Changes to a minibinder against 5-formyltetrahydrofolate cyclo-ligase

The target, 5-formyltetrahydrofolate cyclo-ligase from Entomoplasmataceae: MSNKNQIREKFLKTRSFLSKSYKEEVNKIIERKVNHYIDRYNLEKYAIYLSTENEPNTLNIIETSLKKGIEVYVPLIIEDNKMEFKKITNLETDLEQNKVLNILQPKSTCSTLENGNYINTMFIPLVAFDKQLNRVGMGKGFYDRWLNENDYIGYKIGLSASTQLSNESIDADEFDVKFDNVITEKEIYVPFVEEEQEFDYDVTYSVFNDETIVG

The starting binder, 64 residues long: MSPRRRRDRRFLREIHRLLMVTPPSALTEKEWAFADRVATRLGQRDLLVVVRRDRAAAEEEAAR

A model of the two together, with the target as the first chain:
């Protein structure tokens, strides 16, 4: 019944039909864009998913970051369908295959990210997104739950082939979290901002000063 | 999420929008000051480095 379920089914099918050569081209371009983003924004630490065959490949991105001494955190699914992030330092020794979920995951002995807002940037997989940067994942809610439980204020970046853009608007639930941007092989999508609304850049003078007085 | 955290998230989003969408040479003094104050106040060290580096580069470009 939900519009999200219909969109998920459509875009899982779309993704499954992408040719190997197209996926290789998409992976090459997205890898370059993400590595550029990491350098451009001077990331010293970030969270990122461990890619499956039908997701933009992240293993080379991670390897490059680890060689540069960047702290990399990757998800581990634990009991009760809860997700936590683990720090990895070596792709050959720190990963294992989860045979039940058929995914790569970090070993449970890796250090756990205790403060979610220690990470200011997170790269997130998706099945579909729309122009308002609403997201559809696999339907298990791991990211939405983690983001809400941690009151995450850092940056959320979707990685996807450009084919996964839905022209149909996604009906977001109350607890669904939007991307802050989406990187595809064609474009980087940013949130739509209504034309007549201007940001008051002087607002910080009042709000930060009030906090200083109180605190 | 608390009102303070929602505000902070909105501020961080605006910095990222400014850096992603606007060429550094087109950012105004108010925009640079906003980005610097927010990144400093919220302890966003990685972002603060970018803001100051891009601002300095824009100022050097304008001086040529």
């Amino acid at each position: 019944m939900s519009n999200k379920n219909q969109i998920r089914e459509k875009f899982l099918k779309t993704r499954s039909f992408l040719s190997k050569s197209y996926k290789e081209e998409v992976n090459k371009i997205i890898e370059r864009k993400v590595n550029h983003y990491i350098d451009r924004y001077n990331l010293e630490k970030y969270a990122i998913y461990l890619s499956t065959e039908n997701e933009p490949n992240t293993l080379n991105i991670i390897e490059t970051s680890l060689k540069k001494g960047i702290e990399v955190y990757v998800p581990l699914i634990i009991e009760d369908n809860k997700m936590e992030f683990k720090k990895i330092t070596n792709l050959e020794t720190d990963l294992e295959q989860n045979k039940v979920l058929n995914i790569l995951q970090p070993k449970s002995t890796c250090s756990t990210l205790e403060n979610g807002n220690y990470i200011n940037t997170m790269f997130i997989p998706l099945v579909a997104f729309d122009k308002q940067l609403n997201r559809v994942g696999m339907g298990k809610g791991f990211y939405d739950r983690w983001l809400n439980e941690n009151d995450y204020i850092g940056y959320k970046i979707g990685l996807s082939a450009s084919t996964q853009l839905s022209n149909e608007s996604i009906d977001a639930d109350e607890f669904d979290v939007k991307f802050d941007n989406v990187i595809t092989e064609k474009e980087i999508y940013v949130p739509f901002v209504e034309e007549e609304q201007e940001f008051d850049y002087d607002v910080t003078y009042s709000v930060f000063n009030d906090e200083t007085i109180v605190g | 999420m608390s009102p303070r955290r929602r505000r902070d998230r909105r501020f961080l989003r605006e910095i990222h929008r400014l850096l992603m969408v606007t060429p550094p040479s087109a950012l105004t003094e108010k925009e640079w000051a906003f980005a610097d104050r927010v990144a400093t106040r919220l302890g966003q060290r990685d972002l603060l480095v970018v803001v100051r580096r891009d601002r300095a580069a824009a100022e050097e470009e304008a001086a040529r």

The binder has three helices. The first two meet a largely hydrophobic stretch of the target that includes F199, Y201, V207 and F208. The first also runs past target I153, Y155 and D180, while the third lies against target residues R40 to E44. All structures and binding effects here are computed predictions, not experimental measurements. Each variant is made from the baseline, the best design so far, and compared with it.

1. Should I expect F11L to leave binding intact, or alter it? Expect it to alter binding, much for the worse. In the baseline, F11 on the first helix nestles among target F199, V203, T204, V207 and F208. With leucine, no reliable bound arrangement emerges. Leucine is hydrophobic too, but probably cannot fill this patch as the larger, flat ring does. F11 stays.

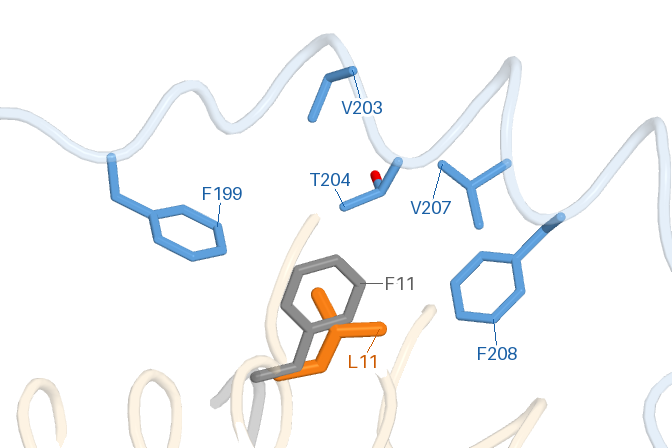
F11L beside target F199, V203, T204, V207 and F208, with the old side chain gray, the new one orange and target residues blue. In every panel, a dashed line is a polar contact in that particular model; the text follows the consensus of the predictions, so the two can differ.

2. What do E14R, R41A and D54Y together do to affinity? Predicted affinity falls sharply. E14 on the first helix hydrogen-bonds to target Y201. R41 on the second touches target F208, pairs with E211 and hydrogen-bonds to T212, and D54 on the third forms a salt bridge with target R40. Reversing one charge and removing two may disturb all three helices' contacts, but the variant cannot be placed with confidence and no single change can be blamed. None is kept.

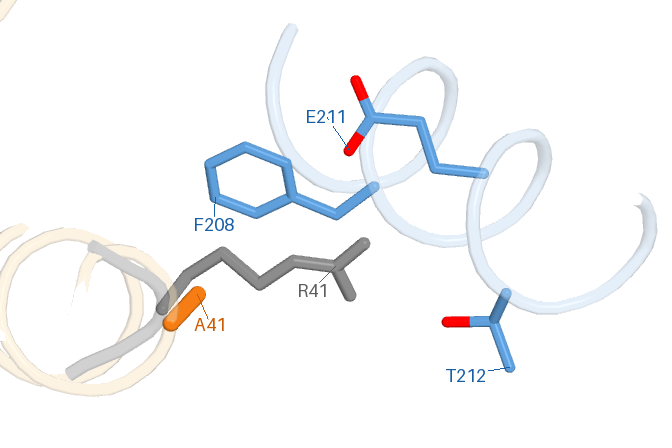
R41A with target F208, E211 and T212.

3. Before I order Q44I, does it hurt binding? Yes, predicted binding suffers badly. Binder Q44, in the loop before the third helix, hydrogen-bonds to target N120. The branched, nonpolar side chain of isoleucine cannot make such a bond, which may explain why the variant has no convincing fit on the target. The baseline stands.

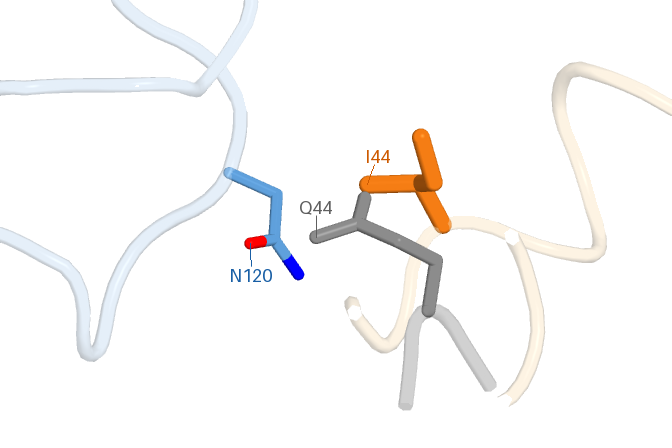
Q44I next to target N120.

4. Is F34Q likely to leave binding as it is? No, modelled binding becomes far worse. F34 on the second helix rests against target F199, Y201 and T204, sharing part of the surface that binder F11 covers. The variant's placement is uncertain, but a flexible, polar glutamine is plausibly a poor replacement for a ring among these aromatic residues. F34 is retained.

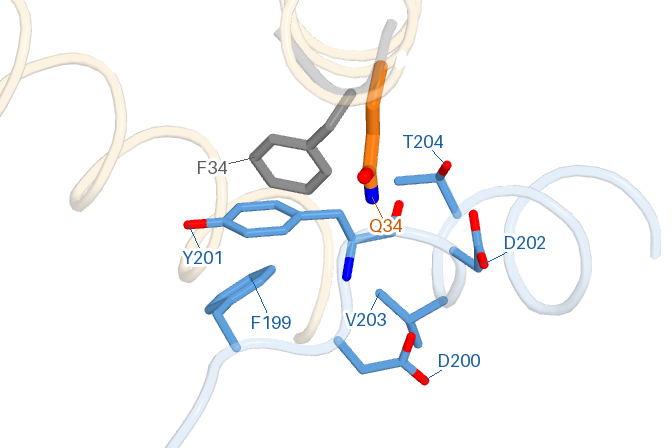
F34Q with the target stretch from F199 to T204.

5. How do D8Y, R10A and D36E affect affinity? Predicted affinity increases. On the first helix, D8 only grazes target I153, whereas Y8 lies against target F208. Binder position 10 just brushes target F199 as either arginine or alanine, and position 36 on the second helix makes no lasting contact either way. Elsewhere, binder L12 gains packing and a backbone hydrogen bond with target Y155, and binder H16 gains a hydrogen bond to target N181. Binder R13 loses its bonds to the target backbone at I153 and G154, and binder R17 loses its bond to target Y201. The new aromatic contact is a plausible source of the gain, though it is not tested alone. All three changes enter the baseline.

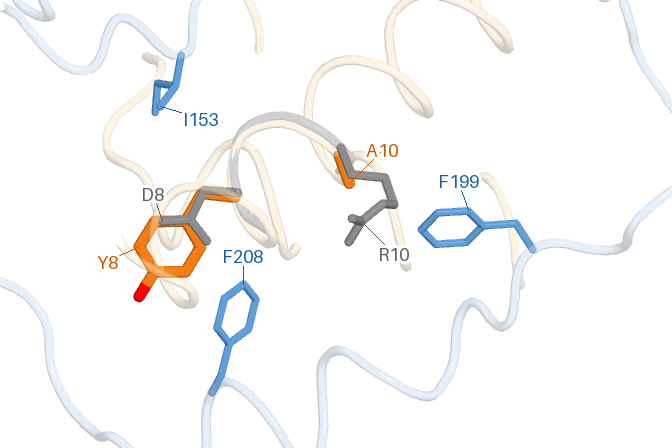
D8Y and R10A with target I153, F199 and F208.

6. If I put M20F on the order sheet, does binding suffer? Yes, severely, according to the prediction. M20, late in the first helix, sits against target Y37 and Y41. Another ring might seem a natural partner for two tyrosines, yet no dependable complex results. Methionine can bend to fit, and the rigid, bulkier phenylalanine may crowd this spot. M20 stays.

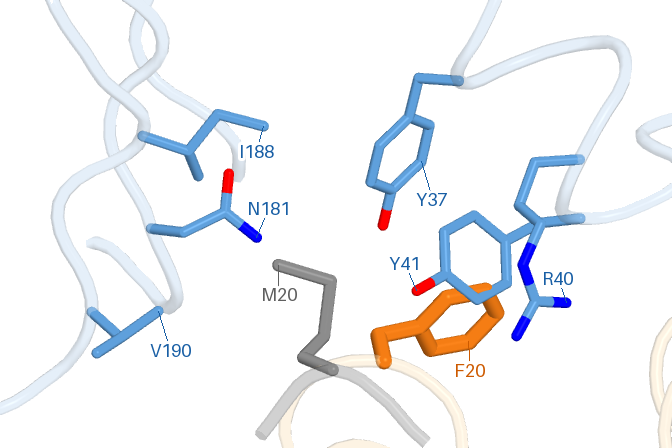
M20F among target Y37, R40, Y41, N181, I188 and V190.

7. Should I expect binding to hold steady with R7L, K30G and V49M? No, expect it to worsen. R7 on the first helix leans on target V207, which leucine hardly reaches. K30 on the second helix touches target Y201 and forms a salt bridge with D202, and glycine keeps neither contact. Position 49 on the third helix only skims target N42 before and after. Binder V38 also loses contact with target F208. The lost packing and charge pairing could both contribute, as could glycine's tendency to loosen a helix. The changes are dropped.

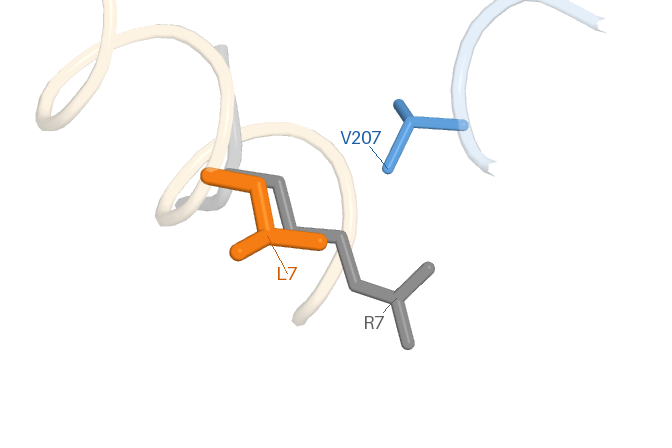
R7L beside target V207.

8. What is the effect of Y8L and R37S on affinity? Computed affinity drops steeply. In the baseline, Y8 on the first helix and R37 on the second both contact target F208, and R37 also lies along target Y205. Two smaller side chains may leave these rings poorly covered, although there is no trustworthy structure to check and the two effects cannot be separated. Y8 and R37 remain.

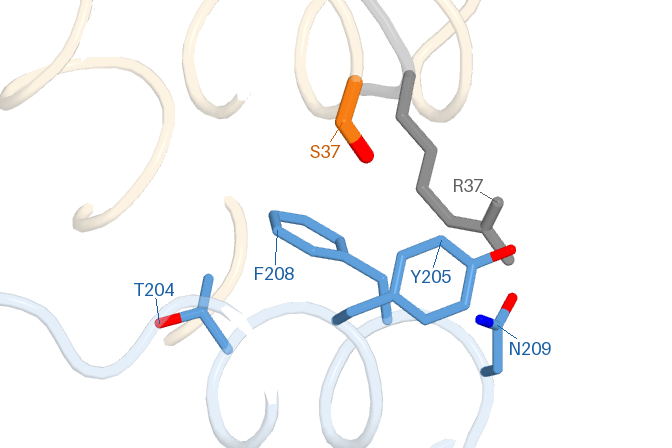
R37S with target T204, Y205, F208 and N209.

9. Before E14A goes on order, does it harm binding? Yes, binding is predicted to be far weaker. Binder E14 lies against target F199 and Y201 and hydrogen-bonds to that tyrosine. Alanine has neither the reach nor the carboxylate to do the same, and the variant finds no clear position on the target. This single change suggests that losing E14 could also account for much of the decline in variant 2. The glutamate is kept.

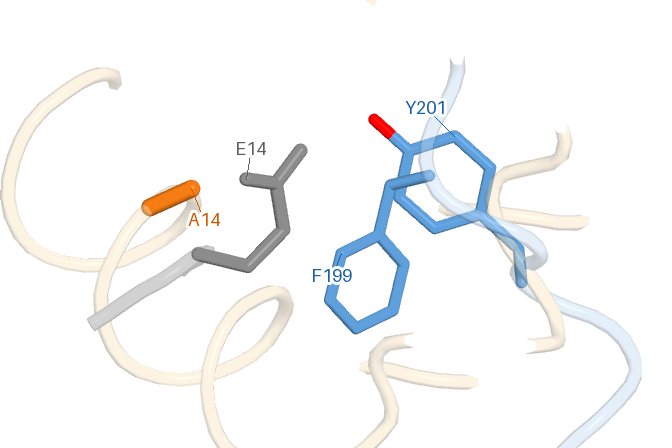
E14A beside target F199 and Y201.

10. Do R5L and E60R leave binding intact, or shift it? They shift predicted binding for the better. Near the start of the first helix, L5 keeps the contacts that R5 makes with target D151 and I153 but gives up the salt bridge to D151. Position 60 on the third helix has no persistent target contact in either form, and binder L19 loses its contact with target Y41. These contacts do not explain the gain. Both changes are carried forward.

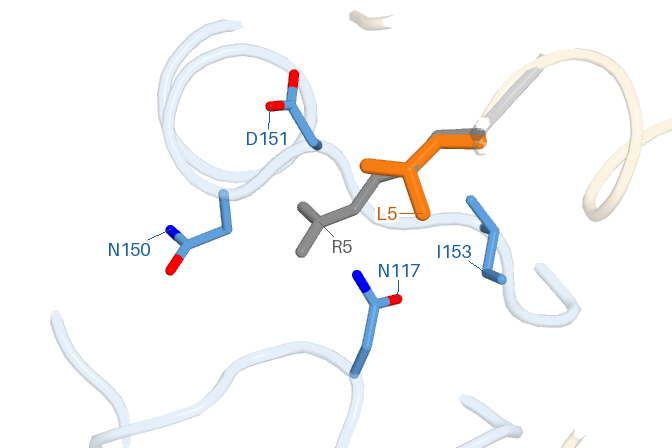
R5L with target N117, N150, D151 and I153.

11. How does affinity respond to H16F, R41K and D46A? It decreases greatly in the prediction. Binder H16 rests on target Y155 and hydrogen-bonds to N181, while binder R41 touches target F208. D46, early in the third helix, contacts target N42 and E44 and hydrogen-bonds to N120. Phenylalanine and alanine cannot supply those side-chain bonds, and lysine keeps arginine's charge without its flat end. Any of these might matter, as the variant's binding mode is unresolved. The baseline is unchanged.

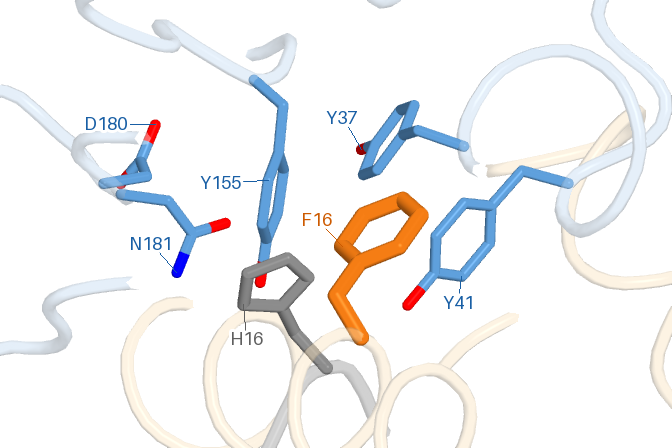
H16F among target Y37, Y41, Y155, D180 and N181.

12. Would ordering R13I with R53E cost me binding? Yes, the predicted loss is large. R13 on the first helix hydrogen-bonds to the target backbone at I153 and G154 and forms a salt bridge with D180. R53 on the third helix bonds to the backbone of target R40. Each arginine also sits near a positive target residue, K156 and R40 respectively, so replacing them could ease repulsion. Yet no credible complex forms, suggesting that the bonds of one or both outweigh that relief. Both arginines stay.

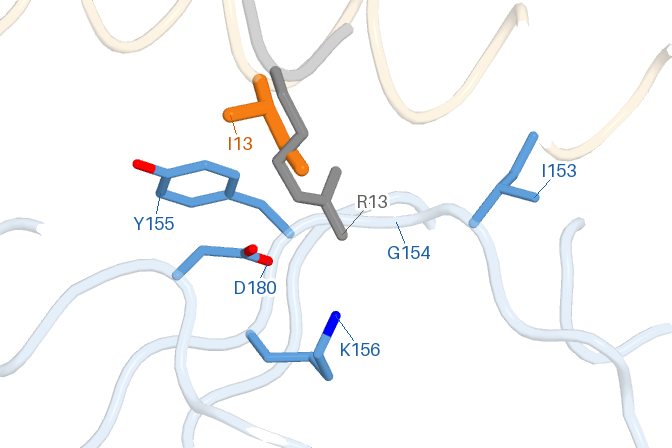
R13I with target I153, G154, Y155, K156 and D180.

13. Should I expect Y8N, R9Y and H16N to make a difference to binding? Yes, expect it to be much worse. All three sit on the first helix. In the current baseline, Y8 touches target F208 and hydrogen-bonds to E211, R9 lies on target I153, and H16 engages target Y155 and N181. Asparagine can hydrogen-bond but may be too small to replace either ring, and tyrosine at position 9 alters both shape and charge. With the variant's placement in doubt, the cause remains open. None is adopted.

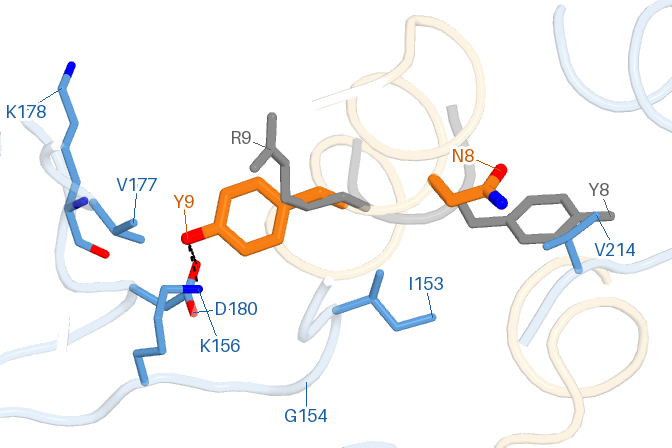
R9Y and Y8N with target residues including I153, G154, K156 and D180.

14. What happens to affinity with A10V, K30Y and E31F? Modelled affinity falls a long way. Binder A10 has only a glancing contact with target F199. On the second helix, K30 pairs with target D202, E31 hydrogen-bonds to target Y201, and both lie against that tyrosine. Two bulky rings would remove the charges and might crowd Y201, while valine suits a helix less well than alanine. No reliable structure distinguishes these possibilities, and the variant is set aside.

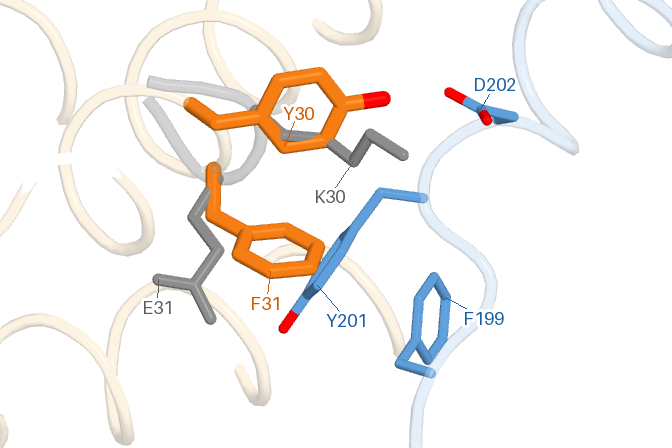
K30Y and E31F beside target F199, Y201 and D202.

15. Before I add Q44Y to the order, does it hurt binding? No, it is predicted to help. The loop glutamine's hydrogen bond to target N120 gives way to a tyrosine that lies against N120 and bonds to the backbone of target N117. Nearby, binder D46 gains contact with target L43 and a hydrogen bond to the backbone of target E44. Taken with Q44I, this suggests that the position accepts bulk when the side chain can still hydrogen-bond. Y44 joins the baseline.

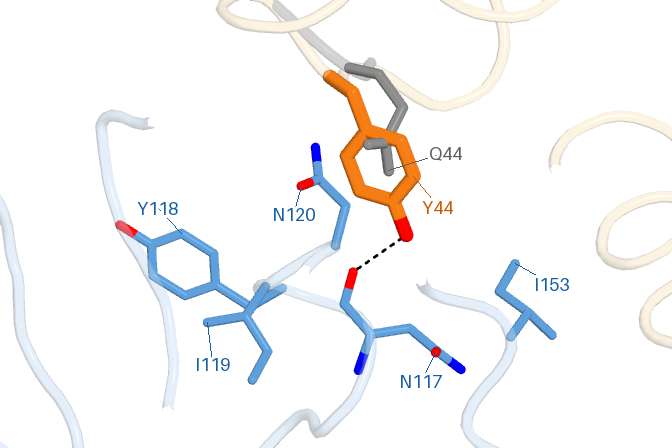
Q44Y with target N117, Y118, I119, N120 and I153.

The best design overall carries R5L, D8Y, R10A, D36E, Q44Y and E60R. It has a confidently modelled interface and is predicted to bind far better than the starting binder.

Its sequence: MSPRLRRYRAFLREIHRLLMVTPPSALTEKEWAFAERVATRLGYRDLLVVVRRDRAAAEREAAR

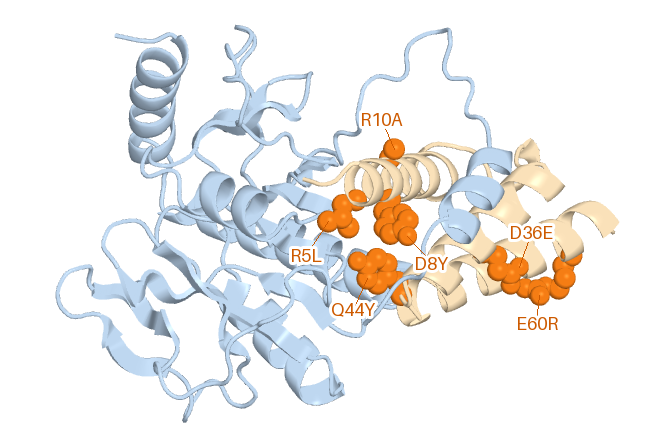
The final complex, with the target pale blue, the binder pale orange and side chains that differ from the start as orange spheres.

What does this target want from a binder? The predictions favor phenylalanine at binder positions 11 and 34 against the target's hydrophobic stretch, glutamate at 14 to bond with target Y201, and flexible methionine at 20. At binder position 44 they favor tyrosine, which combines packing with a hydrogen bond. Each of these preferences is supported by a single change.

Less certainly, because the evidence comes from combined changes, they favor binder Y8, R37 and R41 around target Y205 and F208. The same goes for keeping the polar contacts of binder R13, H16, K30, E31, D46, R53 and D54. They argue against shrinking the aromatic anchors, putting phenylalanine at position 20, or trading hydrogen-bonding side chains at 14 and 44 for nonpolar ones.